Side-chain edits in a minibinder designed against AlkB

Target, the alpha-ketoglutarate-dependent dioxygenase AlkB from Propionibacteriaceae: MQVKCVPQRRGPVSAAYGPPCVRYLPGWVPLPDQVMAELREGICWEQHQITLFGRTVPTPRLTAWMGDAAYSYSGVGNEPKPWPVALATMRDQLVAEVGEPFNSCLANLYRDGSDSMGFHSDDEPELGERPTIASVSLGERRAFQLRHRLTRERWTWQLGEGDLLIMKDESQSDYAHAVPKTRKPVAARLNLTFRHFRPAG

Starting binder, 77 residues: RRRRRKLSKKHFKQLMQIFDVFMEMFEFALDDFEFEVEEDGGPDDVEEALEEFLEELDKLIELFQKELEKFLEEFLQ

Here is the predicted structure of the unmutated complex.
């Protein structure tokens, strides 16, 4: 049964919004609520600890890493998890459509408005200097901010509901991105970040 | 009066790291405040955002002070 086929859930901005190194494809996942429910249940979530001023604090989100090798973020290692079928299918679709040989996915679950991610860039050496990153967002739309490191020019997308954001070229060298906290009552948001990690030598 | 001590390259780097982390965390708190004010800029919402920002800043300053004290204890030994 086909309930609807129109990608009506545009964010508050047009497809031309943002710098040239970012593409916004709203509604890319056709049945986003079903995919989110499947992945949220099927993924083994972890909450990592980070060291801040010699103190251990939990990161404000849940994570899971699928990929070929261990991944370190904020000084905490991520051990690879098996690929759920829905996620492997999505990866293969993105490889075909984007033309990048994605071999990893970092899943971030923002349980409510207090879960967040501060401004950062995906600058792991294994990604290379100009990585292409595919970011699929499911569930409640949350603000995703991109900010130029030097000029401080900023763009905001409301990402969720099956939206796809592709970041490429200078996106990780010249910009930082964030998911800010909010006091508004919001439901969970699941983000799936597909990247191409090159083999270590 | 005690003999002068110079900060070693290692200790100077450690001290600057503490300030770098503080500045980064301060920037995160400021970014959150800016976002909330832009989303809902009425007087009550701005007041709540400011109160939350000041609470976060107080926690950050406390951690920063503890790290500076810890550094001084190690350096002066």
């Amino acid at each position: 049964m086909q309930v609807k086929c129109v990608p009506q859930r545009r964010g508050p901005v047009s497809a031309a919004y943002g710098p040239p190194c970012v593409r916004y494809l709203p509604g890319w996942v056709p049945l986003p609520d079903q995919v989110m429910a499947e992945l949220r249940e099927g993924i083994c979530w972890e909450q990592h600890q980070i060291t801040l001023f010699g103190r251990t604090v939990p990161t404000p989100r849940l994570t899971a890493w699928m990929g070929d090798a261990a991944y370190s973020y904020s000084g905490v290692g991520n051990e690879p998890k098996p690929w759920p079928v829905a996620l492997a299918t999505m990866r293969d679709q993105l490889v075909a459509e984007v033309g990048e040989p994605f071999n990893s996915c970092l899943a971030n679950l923002y349980r409510d408005g207090s879960d967040s991610m501060g401004f950062h860039s995906d600058d792991e050496p294994e990604l290379g200097e100009r990585p292409t990153i595919a970011s699929v967002s499911l569930g409640e739309r949350r603000a995703f901010q991109l900010r130029h490191r030097l000029t401080r020019e900023r763009w905001t997308w409301q990402l969720g509901e099956g939206d796809l954001l592709i970041m490429k070229d200078e996106s990780q060298s010249d910009y930082a991105h964030a998911v800010p906290k909010t006091r508004k009552p919001v439901a969970a948001r699941l983000n799936l970040t597909f990247r191409h990690f090159r083999p270590a030598g | 009066r005690r003999r002068r001590r110079k900060l070693s390259k290692k200790h100077f780097k450690q001290l600057m790291q503490i300030f770098d982390v503080f500045m980064e965390m301060f920037e995160f708190a400021l970014d959150d405040f800016e976002f909330e004010v832009e989303e809902d800029g009425g007087p009550d919402d701005v007041e709540e955002a400011l109160e939350e920002f000041l609470e976060e800043l107080d926690k950050l300053i406390e951690l920063f002070q503890k790290e500076l004290e810890k550094f001084l204890e190690e350096f002066l030994q």

The binder's two helices lay across target strands and loops. The site included a hydrophobic patch at Leu52 and Phe53, a mostly nonpolar surface at Gly118, Phe119, Ala143 and Pro180, and a basic loop carrying Lys181, Arg183 and Lys184. All structures and outcomes described here were computed, not measured. Each mutant was compared with the parent, the best design up to that point.

The first mutant combined E39Q in helix 1 with E48D and F64I in helix 2. Binder Glu39 and Glu48 had formed salt bridges with target Lys184 and Arg183, respectively, while Phe64 grazed target Phe53. The combination was computed to be unfavorable. It gave no reliable bound structure, but neutralizing one acid and shortening another may have loosened the pairing with the basic loop.

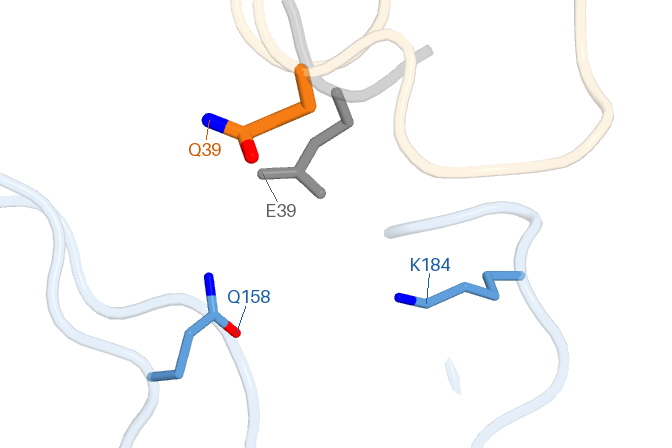
E39Q, with the old side chain in gray, the new one in orange, and target Gln158 and Lys184 in blue. Only one of the repeated predictions is pictured each time, with dashes for its possible hydrogen bonds; some don't hold up in repeat predictions, and the text doesn't count them.

F35K and A49Q replaced Phe35 in helix 1, which rested on target Ala143 and Pro180, and Ala49 in helix 2, which brushed target Arg183. This pair was computed to be unfavorable, and its placement was uncertain. A charged lysine probably suited the nonpolar surface poorly, although A49Q could have contributed.

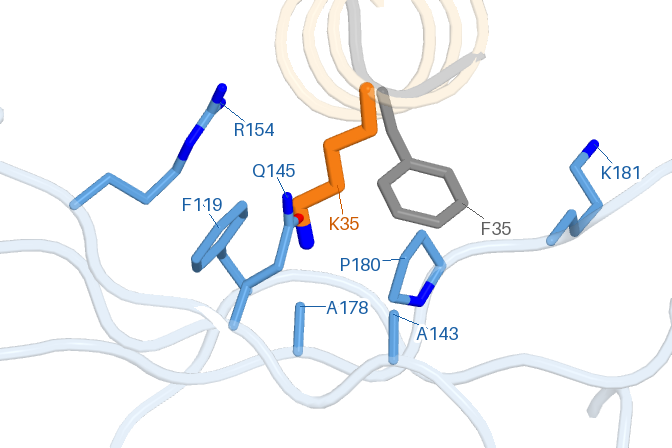
F35K, overlaid on the parent's pose, near target Phe119, Ala143 and Pro180.

D31Q altered a helix 1 aspartate that lay against target Phe119 and paired with Arg147. The computed effect was unfavorable. No dependable pose showed why, but glutamine may have been too long for the space.

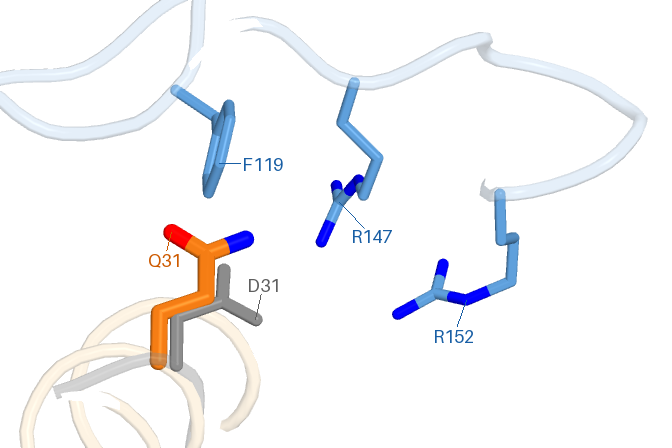
D31Q beside target Phe119, Arg147 and Arg152.

F28Y, E34L and E56D came together. In helix 1, Phe28 had covered target Gly118 and Glu34 had paired with target Arg154; in helix 2, Glu56 had paired with target Lys181. The mutant was computed to be unfavorable and could not be placed confidently. Crowding by the added hydroxyl or disruption of either salt bridge might have been responsible.

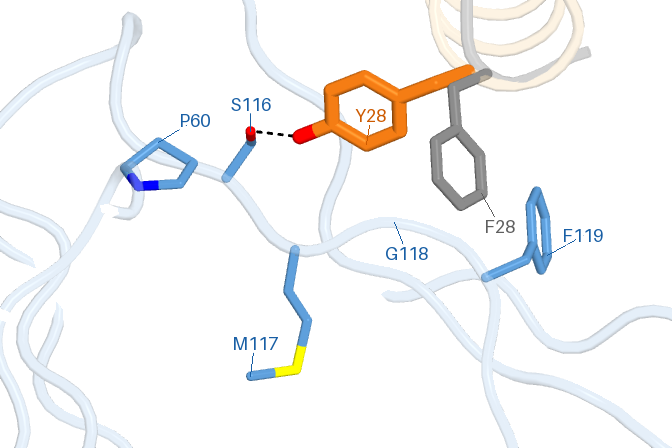
F28Y near target Met117, Gly118 and Phe119.

V21I, E34Q and E67L changed binder Val21 (helix 1) and Glu67 (helix 2), both touching target Phe53, along with Glu34, the partner of target Arg154. Together they were computed to be unfavorable. Without a trustworthy pose, altered packing could not be distinguished from lost charge as the cause.

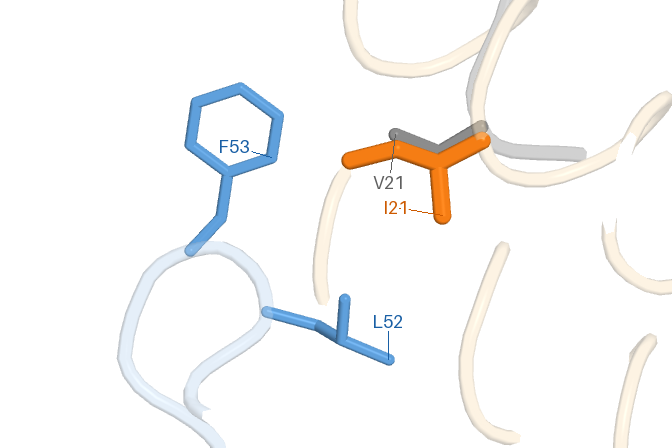
V21I beside target Leu52 and Phe53.

F35I alone exchanged the binder's ring on target Ala143 and Pro180 for a branched aliphatic side chain. It was computed to be unfavorable, leaving the binding mode unresolved. Hydrophobicity was apparently not enough here, and a flat ring may have fitted the surface better.

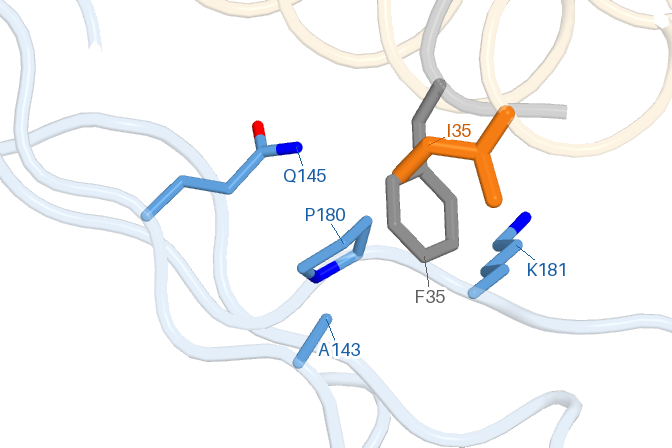
F35I with target Ala143, Gln145, Pro180 and Lys181.

F35Q and E36Q removed the same ring and neutralized neighboring Glu36, which had engaged target Arg183 through packing, a salt bridge and a hydrogen bond to its backbone. The result was computed to be unfavorable, and no reliable complex emerged. Loss of the ring was again a plausible cause, though this mutant alone could not separate the edits.

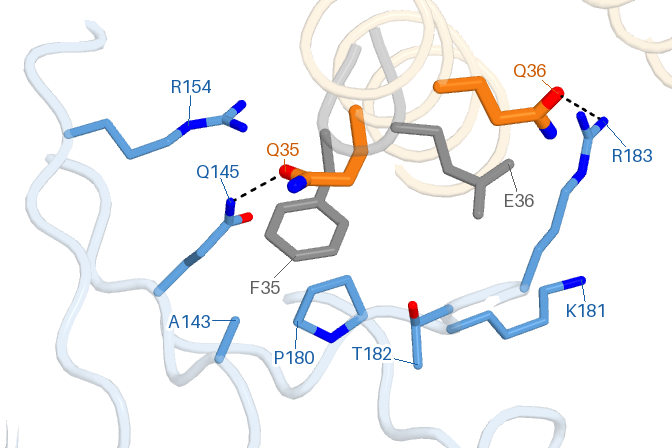
F35Q and E36Q near target Ala143, Pro180 and Arg183.

F35L, E36T and E67D changed the binder's contacts with target Ala143 and Pro180, with Arg183, and with Phe53, respectively. This set was computed to be unfavorable, so the starting design remained the parent. The new contacts were uncertain. Leucine may have replaced the ring poorly, and threonine tends to destabilize helices.

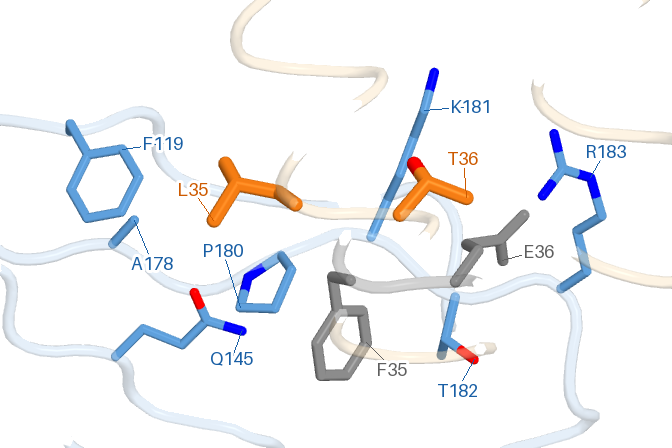
F35L and E36T near target Pro180, Lys181 and Arg183.

E36Q was then made alone, turning the binder's acid at target Arg183 into an amide of similar length. It was computed to be favorable and was carried forward. Gln36 hydrogen-bonded to Arg183 in place of the former contacts. Binder Phe35 and Glu52 gained packing and a salt bridge, respectively, with target Lys181, and binder Glu48 gained a backbone hydrogen bond with Arg183. Because Glu48 and Glu52 already paired with that arginine, another acid may have been surplus. The result also implicated F35Q in the earlier F35Q/E36Q mutant.

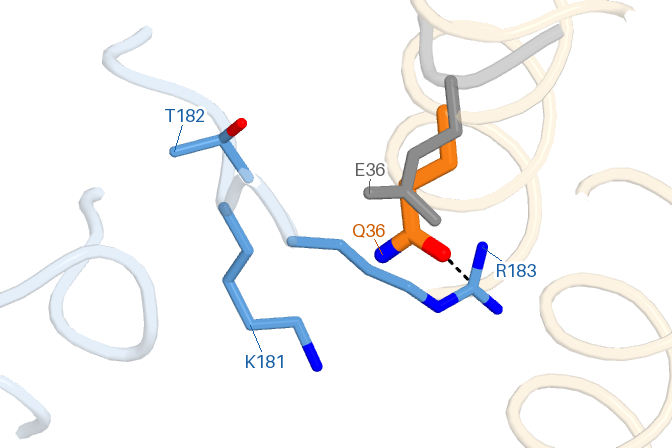
E36Q beside target Lys181, Thr182 and Arg183.

L15F, M25Y and L63M followed. In helix 1, Leu15 had no persistent target contact and Met25 lay on target Leu52; in helix 2, Leu63 touched target Phe53 and Arg55. Computed to be favorable, this mutant became the parent. Binder Tyr25 extended its contacts to target Ile50, binder Met63 added target Leu52, and binder Ile18 met target Phe53, while Phe15 stayed off the interface. Broader hydrophobic coverage probably outweighed the loss of the recently gained hydrogen bonds and salt bridge, though no single edit could be credited.

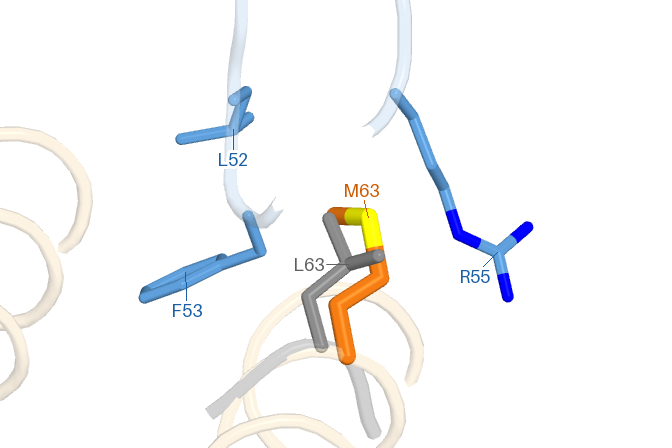
L63M with target Leu52, Phe53 and Arg55.

E48Q neutralized a helix 2 glutamate that lay against target Arg183 and formed a salt bridge with it. The edit was computed to be neutral and was not retained. Gln48 kept the packing and made a hydrogen bond, which apparently compensated for the lost ion pair.

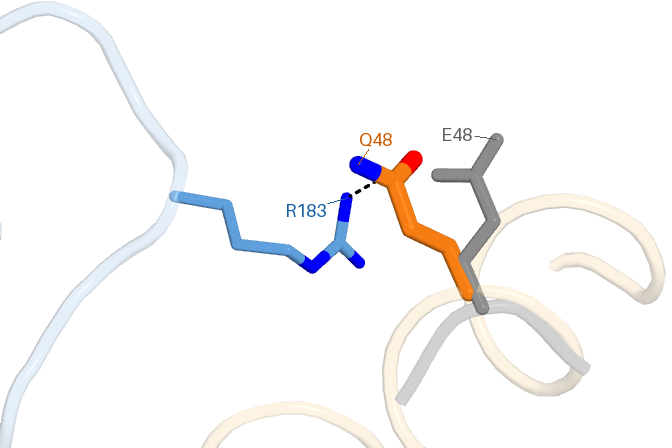
E48Q beside target Arg183.

I18M and D31N both fell in helix 1, where Ile18 had touched target Phe53 and Asp31 had engaged target Phe119 and Arg147. The pair was computed to be favorable, and both edits were kept. Met18 only grazed Phe53, while Asn31 stayed on Phe119 and traded the salt bridge for a hydrogen bond to target Gln145. Binder Glu27 gained a salt bridge with target Arg152, and binder Phe28 and Leu60 settled against target Phe119 and Phe53, respectively. The contrast with D31Q suggested that length mattered more than charge at position 31, although I18M and the different parent complicated the comparison.

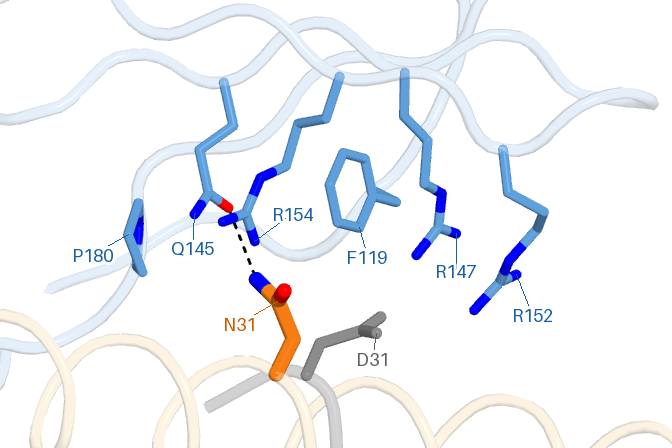
D31N among target Phe119, Gln145, Arg147 and Arg152.

R5K, V21T and F35H changed binder Arg5, a loop residue without lasting target contact, Val21 on target Phe53, and Phe35 on target Ala143 and Pro180. The computed effect was neutral, and the parent stood. Lys5 remained uninvolved, Thr21 still touched Phe53, and His35 kept Pro180 but lost Ala143. Threonine's valine-like shape and histidine's flat ring may have preserved enough of the fit.

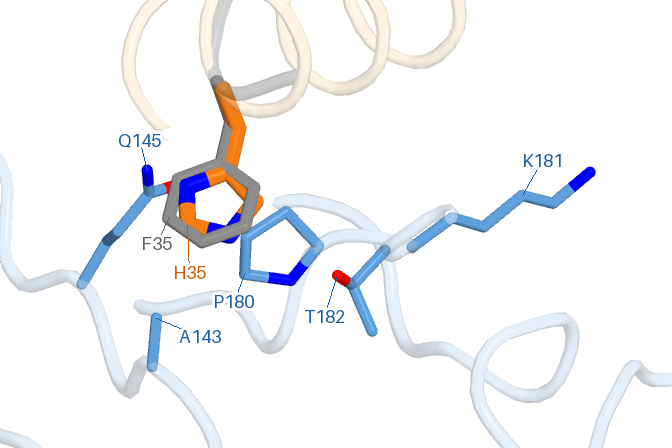
F35H near target Ala143, Gln145 and Pro180.

D32M and E39N replaced two helix 1 acids facing the basic loop. Asp32 had rested on target Lys181 and hydrogen-bonded to its backbone, while Glu39 had hydrogen-bonded to target Thr182 and lain against Lys184. The mutant was computed to be strongly unfavorable and had no credible pose. Methionine's side chain could not have reproduced the aspartate's hydrogen bond, and asparagine may have been too short; either could have released the loop.

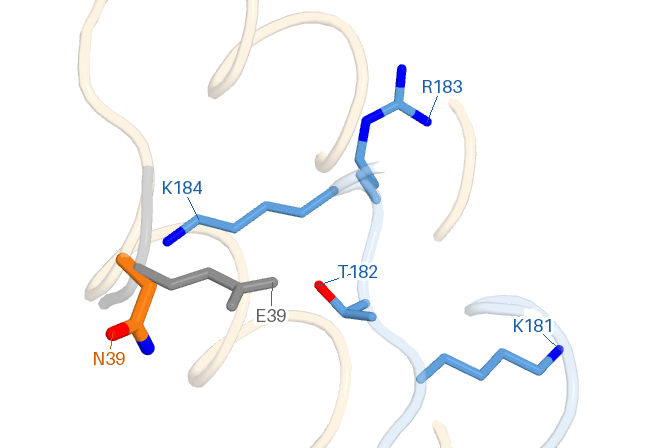
E39N, overlaid on the parent's pose, near target Thr182, Arg183 and Lys184.

F12K, D45E and E67G changed Phe12 in helix 1 and Asp45 in helix 2, neither in regular contact with the target, and binder Glu67, which touched target Phe53. The combination was computed to be favorable and became the parent. Lys12 stayed off the interface, but the longer Glu45 formed a salt bridge with target Arg183. Binder Gly67 hardly reached target Phe53, which lost packing from binder Leu60 and Met63 and gained it from Met18. The new salt bridge may have helped, as may a more polar residue at position 12, but neither was tested alone.

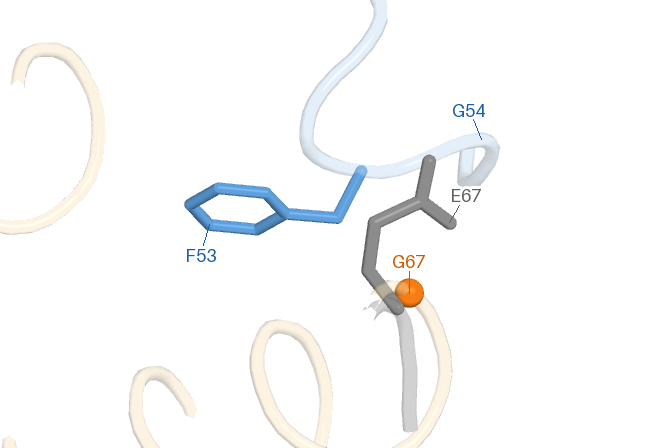
E67G beside target Phe53 and Gly54.

F22S and M63W replaced Phe22 in helix 1, which lay on target Phe53, and Met63 in helix 2, which touched target Leu52 and Arg55. They were computed to be strongly unfavorable and were discarded. Ser22 scarcely contacted Phe53, whereas Trp63 touched Leu52, Phe53 and Arg55. Lost aromatic packing at position 22 was a likely cause, though the bulky tryptophan may also have carried a cost.

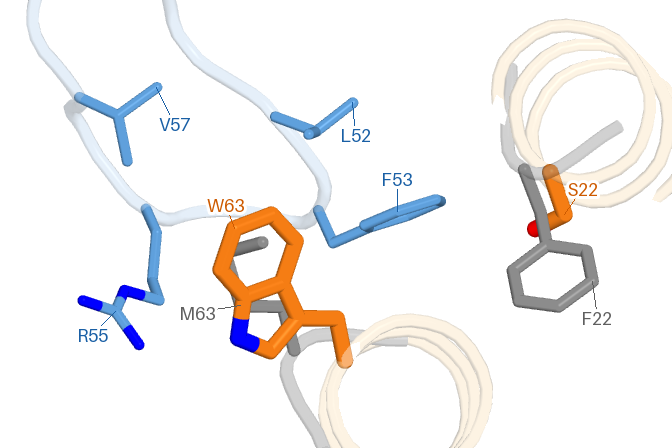
M63W and F22S with target Leu52, Phe53, Arg55 and Val57.

The best design carried F12K, L15F, I18M, M25Y, D31N, E36Q, D45E, L63M and E67G. It was computed to be far more favorable than the start, and its interface was predicted with confidence.

Its sequence was: RRRRRKLSKKHKKQFMQMFDVFMEYFEFALNDFEFQVEEDGGPDEVEEALEEFLEELDKLIEMFQKGLEKFLEEFLQ

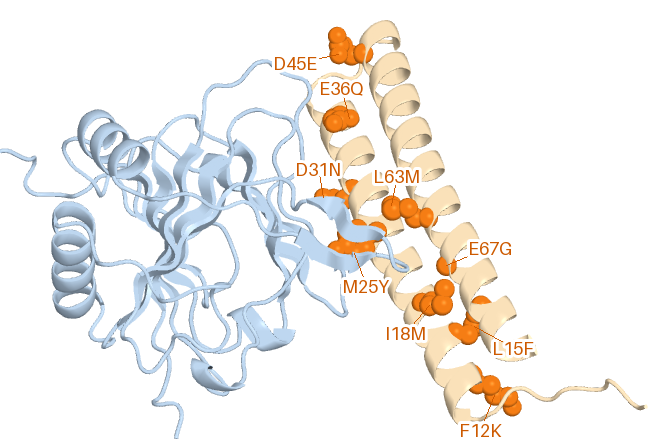
The whole final complex, with the target in pale blue, the binder in pale orange, and side chains that differ from the start as orange spheres.

Overall, the predictions favored broad hydrophobic coverage of target Ile50, Leu52 and Phe53, supplied by binder Met18, Val21, Phe22, Tyr25, Met63 and Phe64. Further along helix 1, the preferred design placed Phe28 over target Gly118 and Phe119, a short polar Asn31 beside target Gln145, and a flat ring at position 35 against target Pro180. The target's basic loop was met by hydrogen bonds from binder Asp32 and Glu39 and by salt bridges from glutamates at 45, 48, 52 and 56. Not every residue there needed a charge, since glutamine was preferred at 36 and tolerated at 48.

The predictions argued against glutamine at binder position 31 and nonaromatic side chains at 35. The largest penalties came from paired edits: replacing Asp32 and Glu39 together, and shrinking Phe22 to serine while enlarging Met63 to tryptophan.